# Designing a minibinder against a Granulicella DUF3592 protein

The target is a DUF3592 domain-containing protein from Granulicella, possibly a single domain of it.

Target sequence: MSVFSLVDFFPRFLRSRKREAALKLAANWPVLTAKLLTSIVVPKDIAAEEGSVLQAMQVESAYYFTLDGNYYGGHARSIPLSDSEAHRLVPQLAEDTPIQIRYNPQNPDETHTFATDNPGFPYVIWPM

Starting binder sequence: SDDITPSASAERDEDGILTVTATLTDADGEETTVTAEKEVDEDDEDPTVVEKLVTNEDGDTRKVAVSVSQLDGPDMYAFLITVN

The two are predicted to dock like this:
């Protein structure tokens, strides 16, 4: 079995209006540099046709930041990866590694992480 | 992987049909191409998987699965390609 992960950019038409609206809202949030806590490999089972499951992995990274003396946190997740790629990435994600995040100033418990804010991050961030 | 060069693309039309194309190119430049279509829910944020059986010149059949994840840009996609 051969497994390949890749990222590509194509000039293509539209995504769902609901998802686009949510991303545009978060895109207006202020950006700040948070710090990683832990990164772990988690399974990501993706439903396929006829009841089959594509078994992938994700790297999940917890991060934290401070606003006005209060601590807040969130999670970033990689795109789905092979098992070997996910495990290879975890050692590259040390505690206190910077990550650019966006937070809702009306509710800083709401955060979002954009791949385009983090071009040098060790994995490609999945914005879901 | 040995000397396989993967590529992939996805296109969604206004009717919600996702067309996925994946090409696996070996070291000799021989290409194996998979194209599949799937109707997807506009509000479904989980990866979409298309699968197709591919038979090579020697009669060997393999299942190619392509998982498509939309990123934070309207034309940004990530792919996970599995060949069994």
């Amino acid at each position: 079995m051969s497994v390949f992960s890749l990222v590509d950019f194509f000039p293509r038409f539209l995504r769902s209006r609901k998802r686009e609206a949510a991303l545009k809202l978060a895109a207006n949030w202020p950006v700040l540099t948070a710090k990683l806590l832990t990164s772990i490999v988690v399974p990501k089972d993706i439903a396929a046709e006829e009841g089959s499951v594509l078994q992938a992995m994700q790297v999940e990274s917890a991060y934290y930041f401070t606003l006005d003396g209060n601590y807040y946190g969130g999670h970033a997740r990689s795109i789905p990866l092979s098992d070997s790629e996910a495990h290879r990435l975890v050692p590259q994600l040390a505690e206190d590694t910077p990550i650019q995040i966006r937070y809702n100033p009306q509710n800083p418990d709401e955060t979002h992480t954009f791949a385009t804010d983090n071009p040098g991050f060790p994995y490609v961030i999945w914005p879901m | 992987s040995d000397d396989i060069t993967p590529s992939a693309s996805a296109e969604r039309d206004e009717d919600g049909i996702l067309t996925v194309t994946a090409t696996l190119t070996d070291a000799d430049g021989e290409e194996t191409t998979v194209t599949a279509e799937k109707e997807v829910d506009e509000d479904d944020e989980d990866p979409t998987v298309v699968e197709k059986l591919v038979t090579n010149e020697d009669g060997d059949t393999r299942k190619v699965a392509v998982s498509v994840s939309q990123l934070d840009g309207p034309d940004m996609y990530a792919f996970l390609i599995t060949v069994n």

Every structure and outcome here is a computational prediction, and none is a laboratory measurement.

## Binder strands 4 to 6 and nearby loops

According to the model, replacing binder Leu80 with Arg and Thr82 with Val likely weakens binding. In the starting design, our baseline, both lie in strand 6: Leu80 packs against target Val3, Ser5, Pro80 and Leu81, and Thr82 against target Leu54. The variant cannot be placed with confidence. A charge may suit this largely nonpolar site poorly, though either replacement could be responsible.

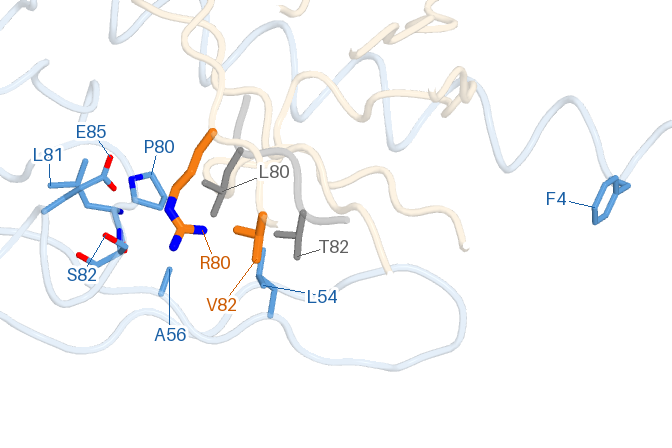
Leu80 to Arg and Thr82 to Val near target Leu54, Pro80 and Leu81, with old side chains gray, new ones orange and target residues blue. Only one of the repeated predictions is pictured each time, with dashes for its possible hydrogen bonds; only those that persist from model to model count as bonds in the text.

The predicted verdict on Ser69 to Thr with Leu80 to Glu is reduced binding. Ser69, in strand 5, rests against target Trp126 in the baseline, but this variant also lacks a reliable pose. Both charges at position 80 accompany a loss, which hints at a nonpolar preference without isolating it.

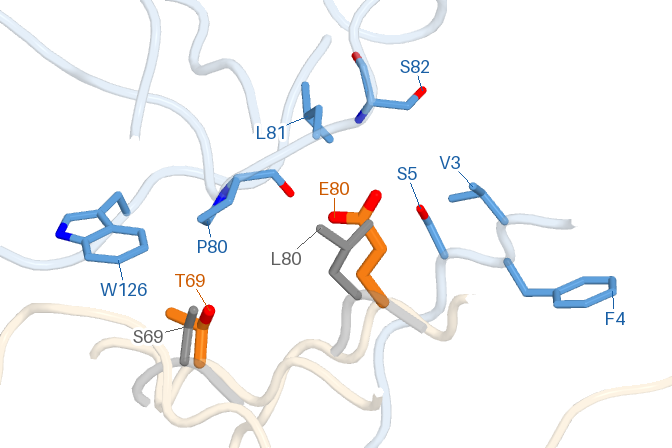
Leu80 to Glu and Ser69 to Thr beside target Pro80, Leu81 and Trp126.

Asp41 to Glu with Leu71 to Val is expected to lower affinity. Both are binder loop residues: Asp41 only grazes target Arg15, while Leu71 makes a backbone hydrogen bond to target Arg19. Valine could make that bond too, so these contacts do not explain why the pose becomes uncertain.

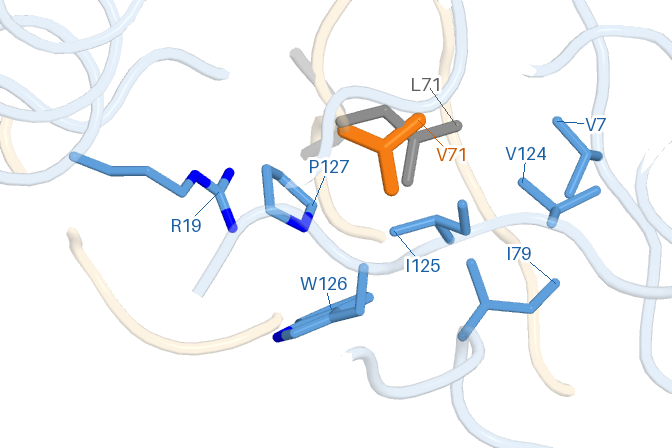
Leu71 to Val among target Arg19, Ile79, Trp126 and Pro127.

With Glu51 to Ile in place, the binder is predicted to bind less well. Glu51, in strand 4, hydrogen-bonds to target Ser52, which an isoleucine side chain cannot do. That may be why no dependable pose emerges.

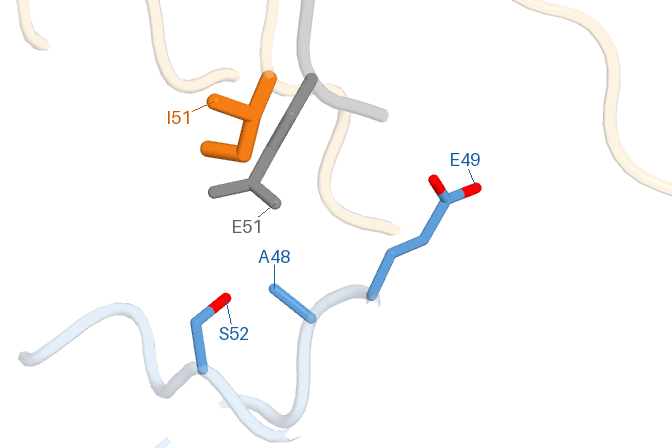
Glu51 to Ile, laid onto the earlier design's pose, near target Ala48, Glu49 and Ser52.

## The turn around binder position 72

If Asp72 to Val is applied, predicted binding goes down. This loop aspartate nestles against target Phe114, Ala115, Thr116 and Pro127, hydrogen-bonding to the backbone of Ala115 and Thr116 and to the Thr116 side chain. Valine has no side-chain acceptor, a likely reason the variant finds no settled position.

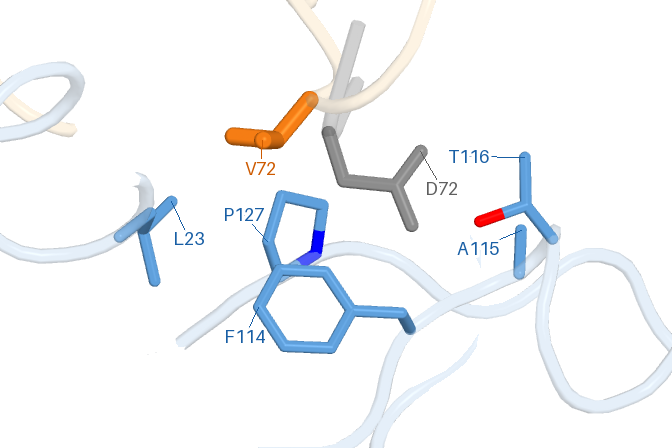
Asp72 to Val beside target Phe114, Ala115 and Thr116.

In silico, Asp72 to Gln should lower affinity. Glutamine can hydrogen-bond, yet the pose is again uncertain. Polarity alone seems insufficient: the site, where a target helix begins, probably favors aspartate's short reach and negative charge.

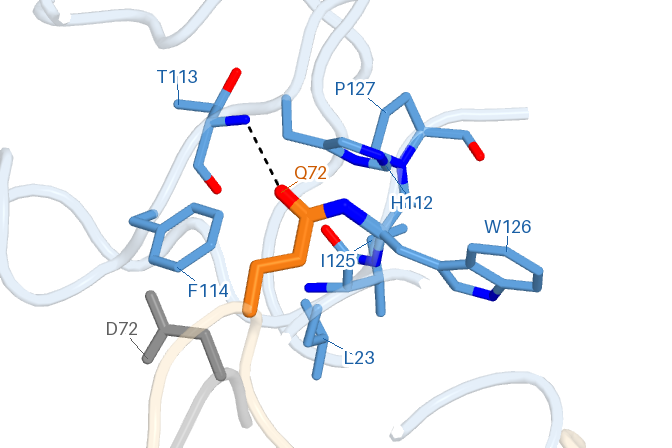
Asp72 to Gln near target Leu23, Phe114 and Pro127.

The model suggests that Gln70 to Glu greatly enhances binding. This strand 5 position keeps its backbone hydrogen bond to target Arg19 but stops packing against target Arg15. Elsewhere, binder Val49 and Ala65 gain contact with target Leu54, and binder Ser67 with target Ile46, while some contacts with target Thr116 and Leu81 go. An acid plausibly suits the arginine-rich surroundings, although no salt bridge from Glu70 appears at this stage. This variant becomes the baseline.

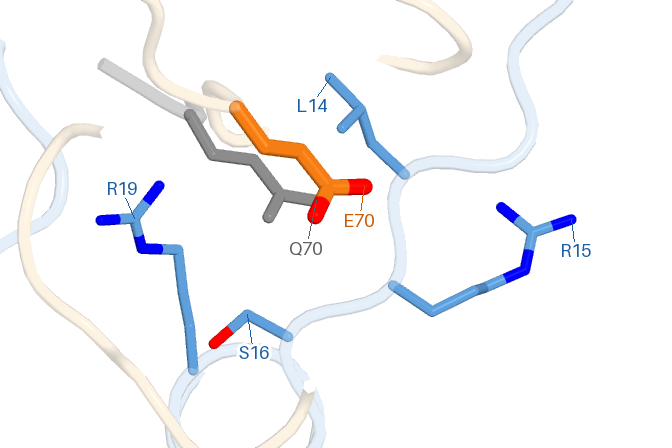
Gln70 to Glu near target Arg15, Ser16 and Arg19.

## Strand 5 and the flanking loops

For Val66 to Ile, the computed verdict is reduced binding. Neither side chain at this strand 5 position steadily touches the target. Binder Val49, Ala65 and Ser67 lose the contacts they just gained while other packing appears, so the effect is presumably indirect.

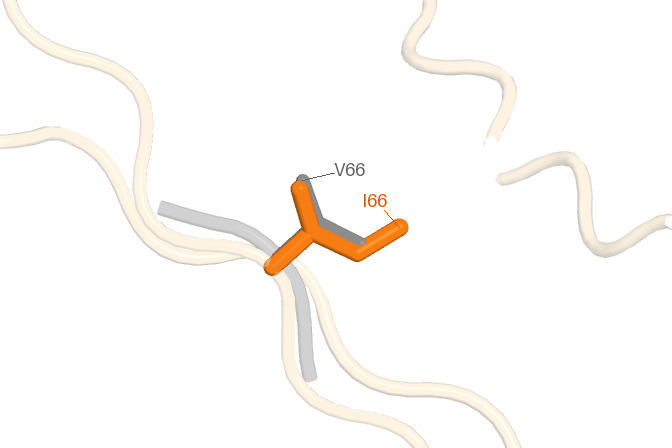
Val66 to Ile, with no target residue close enough to be drawn.

Asp43 to Asn with Asp44 to Pro is expected to lower affinity. These loop aspartates merely brush target Lys18 and Ser16, respectively. Asn43 packs against Lys18 and hydrogen-bonds to its backbone, while Pro44 skims target Arg19. However, binder Leu71 loses target Val7 and Ile79, and binder Ser67 loses target Ile46. A new hydrogen bond may not repay lost packing and the removal of acids beside a basic surface.

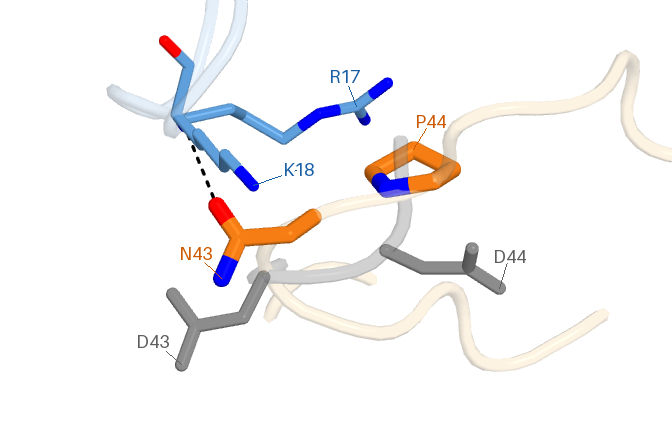
Asp43 to Asn and Asp44 to Pro beside target Arg17 and Lys18.

With Asp72 to Tyr, the binder is predicted to bind far less well. In this baseline, Asp72 lies against target Leu23, Phe114 and Ala115 and hydrogen-bonds to the Ala115 backbone. The variant has no trustworthy pose, consistent with a site that needs a compact acceptor.

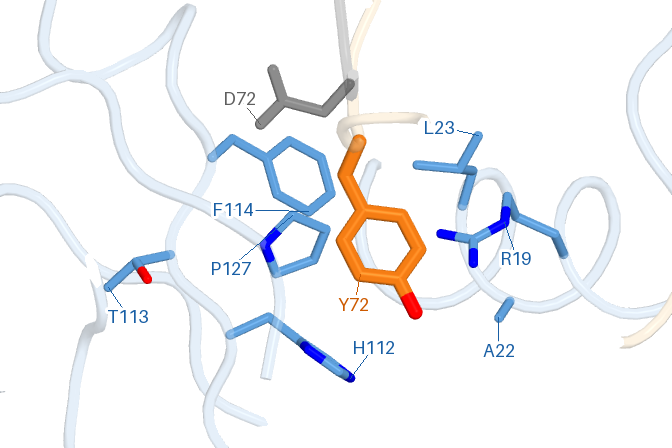
Asp72 to Tyr near target Leu23, Phe114 and Pro127.

Applying Asp72 to Leu, Tyr77 to Met and Phe79 to Tyr sends predicted binding sharply down. In strand 6, Tyr77 pairs backbones with target Asp8 and contacts target Phe10 and Arg12; Phe79 pairs with target Leu6 and packs against Leu6 and Phe10. No convincing placement remains. Losing Asp72 could suffice, so little can be concluded about the other replacements.

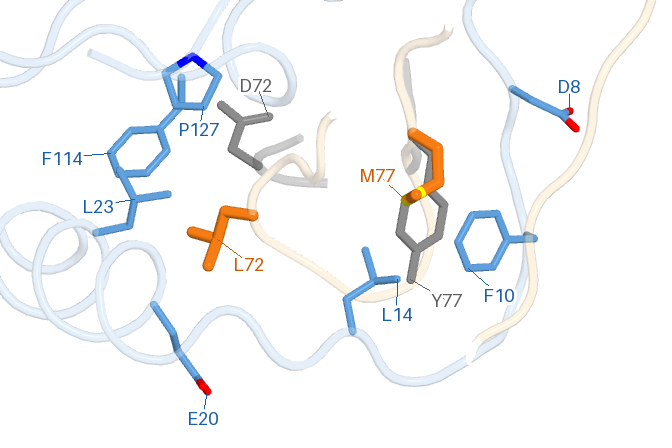
Asp72 to Leu and Tyr77 to Met near target Asp8, Phe10 and Phe114.

## The target's N-terminal segment

In silico, Ile4 to Phe with Leu18 to Lys should lower affinity substantially. Binder loop position 4 touches target Phe4 before and after, and Lys18, in strand 2, adds a contact with target Leu14. Meanwhile, binder Leu71 loses target Ile79 and Pro127, and binder Ser67 loses target Ile46. That packing may matter more than the contacts gained.

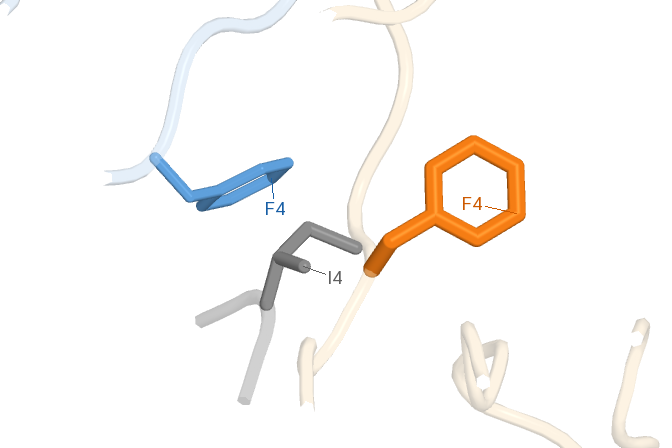
Ile4 to Phe beside target Phe4.

By the model's account, Met76 to Val with Phe79 to Leu likely weakens binding greatly. At loop position 76, valine keeps target Phe9 but loses target Val7. Leu79 retains its backbone bond to target Leu6 but no longer packs against Leu6 or Phe10. Binder Ser67 and Leu71 also lose contacts. The smaller side chains probably cover this nonpolar stretch less well.

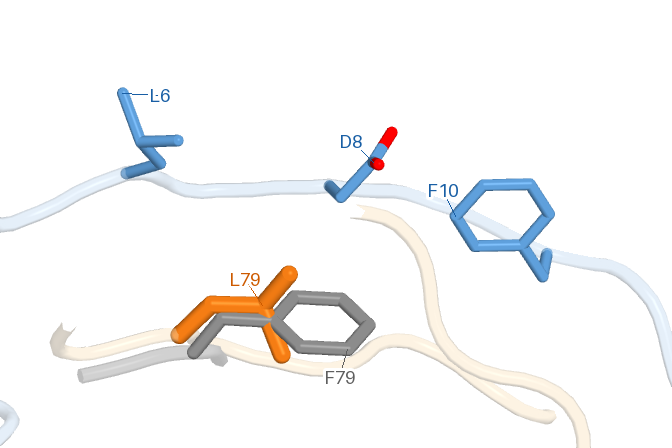
Phe79 to Leu near target Leu6, Asp8 and Phe10.

The predicted verdict on Ser7 to Ile with Ile81 to Trp is much reduced binding. Ser7, in strand 1, hardly reaches target Leu6, while Ile81, in strand 6, both packs and pairs backbones with target Phe4. Added bulk may disrupt this edge, but without a credible pose the cause is unresolved.

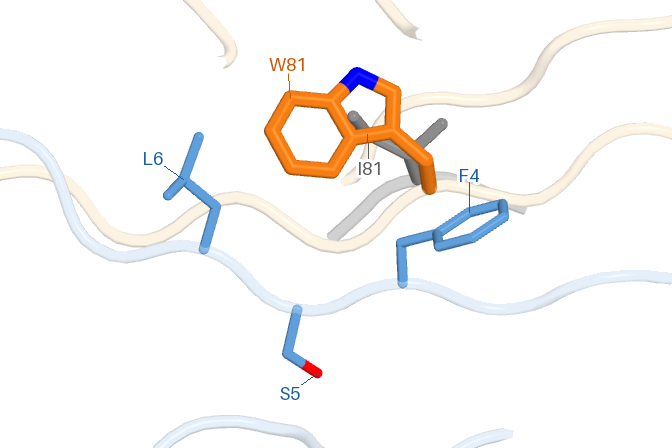
Ile81 to Trp beside target Phe4, Ser5 and Leu6.

## The target's basic loop and nonpolar patch

Together, Gly16 to Asp, Asp44 to Ser and Ser67 to Val are expected to raise affinity greatly. Position 16, in strand 2, goes from no steady contact to salt bridges with target Arg15 and Arg17. Val67, in strand 5, extends serine's contact with target Ile46 to Leu54 and Pro80, while loop position 44 gives up a faint touch on target Ser16. The binder shifts, and its N-terminal residues release target Phe4 and Phe10. Charge pairing and nonpolar packing may both contribute, and all three replacements enter the baseline.

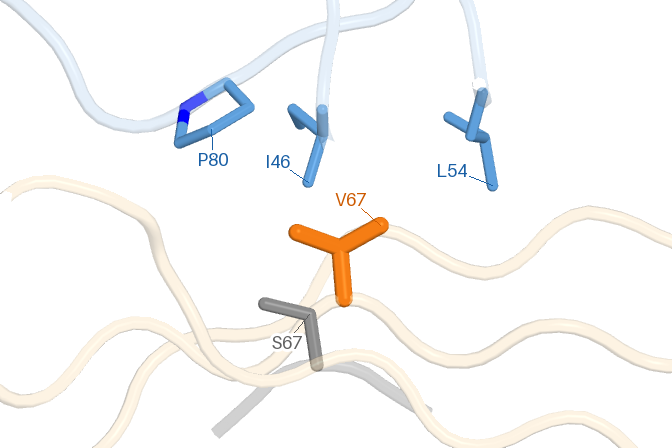
Ser67 to Val among target Ile46, Leu54 and Pro80.

With Glu11 to Gln, Glu42 to Ser and Asp72 to Gly, the binder is predicted to bind less well. Position 11, in strand 1, has no steady contact either way. Loop position 42 trades a salt bridge with target Arg17 for a hydrogen bond. Gly72 leaves a pose intact, perhaps because it adds no bulk, but forfeits the hydrogen bonds to target Ala115 and Thr116. Binder Glu70 and Leu71 also lose their backbone bonds to target Arg19.

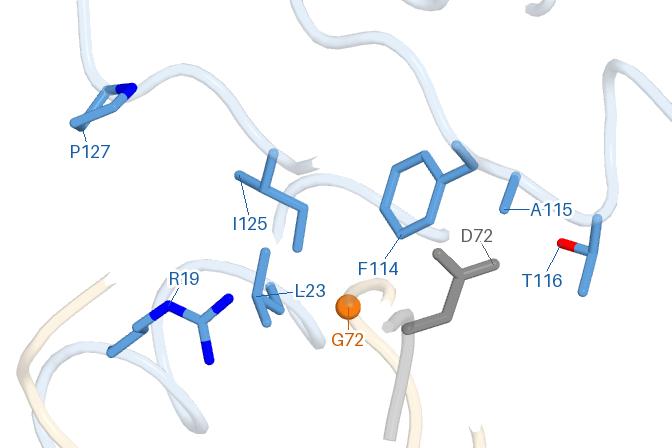
Asp72 to Gly near target Phe114, Ala115 and Thr116.

If Asp46 to Tyr, Phe79 to Leu and Leu80 to Val are applied, predicted binding falls steeply. Loop position 46 exchanges a salt bridge with target Lys44 for a glancing contact with target Trp126. Leu80 packs against target Pro80, Leu81 and Ser82, whereas valine scarcely reaches Ile79 and Pro80. Position 79 now lacks steady contact with either side chain. The pose moves, and the losses at 46 and 80 are plausible causes.

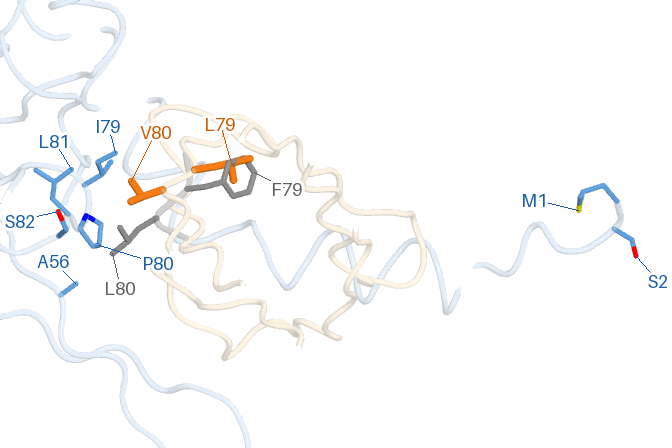
Leu80 to Val and Phe79 to Leu near target Ile79, Pro80 and Leu81.

In silico, Glu42 to Pro with Ala65 to Met should raise affinity. In strand 5, methionine packs against target Leu54, which alanine only grazes. Pro42 gives up the salt bridge to target Arg17, but neighboring binder Asp43 gains contact with target Ser16 and a hydrogen bond to the Arg19 backbone. The longer side chain, a stiffer loop or both may explain the gain. These replacements join the baseline.

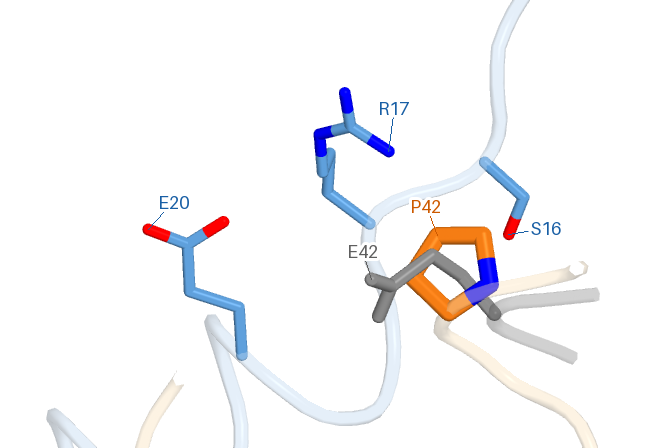
Glu42 to Pro beside target Ser16, Arg17 and Glu20.

The model indicates that Pro47 to Asn with Leu80 to Val likely diminishes binding. Loop residue Asn47 keeps proline's contacts with target Ile46, Pro80 and Trp126, but Val80 again makes only faint contact. Binder Asp46 loses its salt bridge to target Lys44, and binder Ser69 loses target Trp126. A looser loop or the shortened side chain could be responsible.

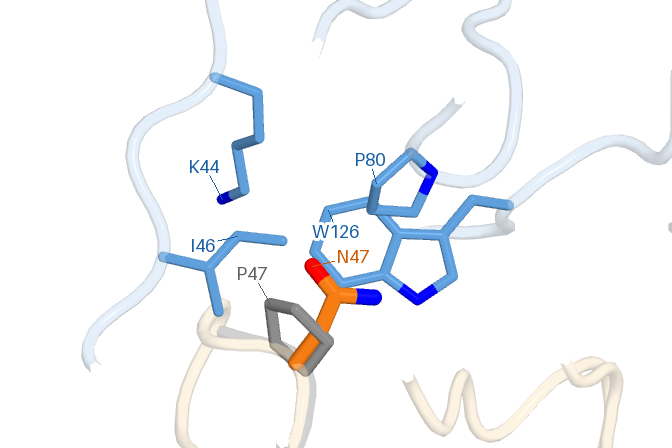
Pro47 to Asn near target Lys44, Ile46, Pro80 and Trp126.

## What the predictions favor

The best design carries Gly16 to Asp, Glu42 to Pro, Asp44 to Ser, Ala65 to Met, Ser67 to Val and Gln70 to Glu. It has a confidently modelled interface and is predicted to bind far better than the starting design.

Final binder sequence: SDDITPSASAERDEDDILTVTATLTDADGEETTVTAEKEVDPDSEDPTVVEKLVTNEDGDTRKVMVVVSELDGPDMYAFLITVN

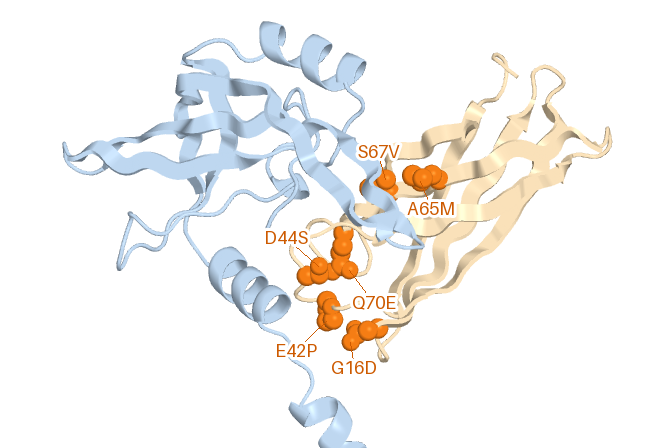
The final complex, with the target pale blue, the binder pale orange and side chains that differ from the start as orange spheres.

The predictions favor acids facing the target's basic loop. In the final complex, binder Asp16 pairs with target Arg15 and Arg17, binder Glu39 with Arg15, and binder Glu70 with Arg19. Binder Asp46 adds a salt bridge to target Lys44. Of these positions, only 70 has a benefit shown by a single replacement.

They also favor nonpolar side chains long enough to reach the target: Met65 against target Leu54, Val67 and Leu80 against target Pro80, and Pro47 and Leu71 against target Trp126. Evidence for these comes from combined replacements and is less direct.

The clearest preference is for a short acidic side chain at binder position 72, where aspartate hydrogen-bonds to target Ala115 and Thr116 and every alternative tried fares worse. The predictions argue against replacing it, against charging or shortening Leu80, and against isoleucine at 51 or 66. They also discourage adding peripheral contacts at the expense of the packing around binder positions 67 and 71.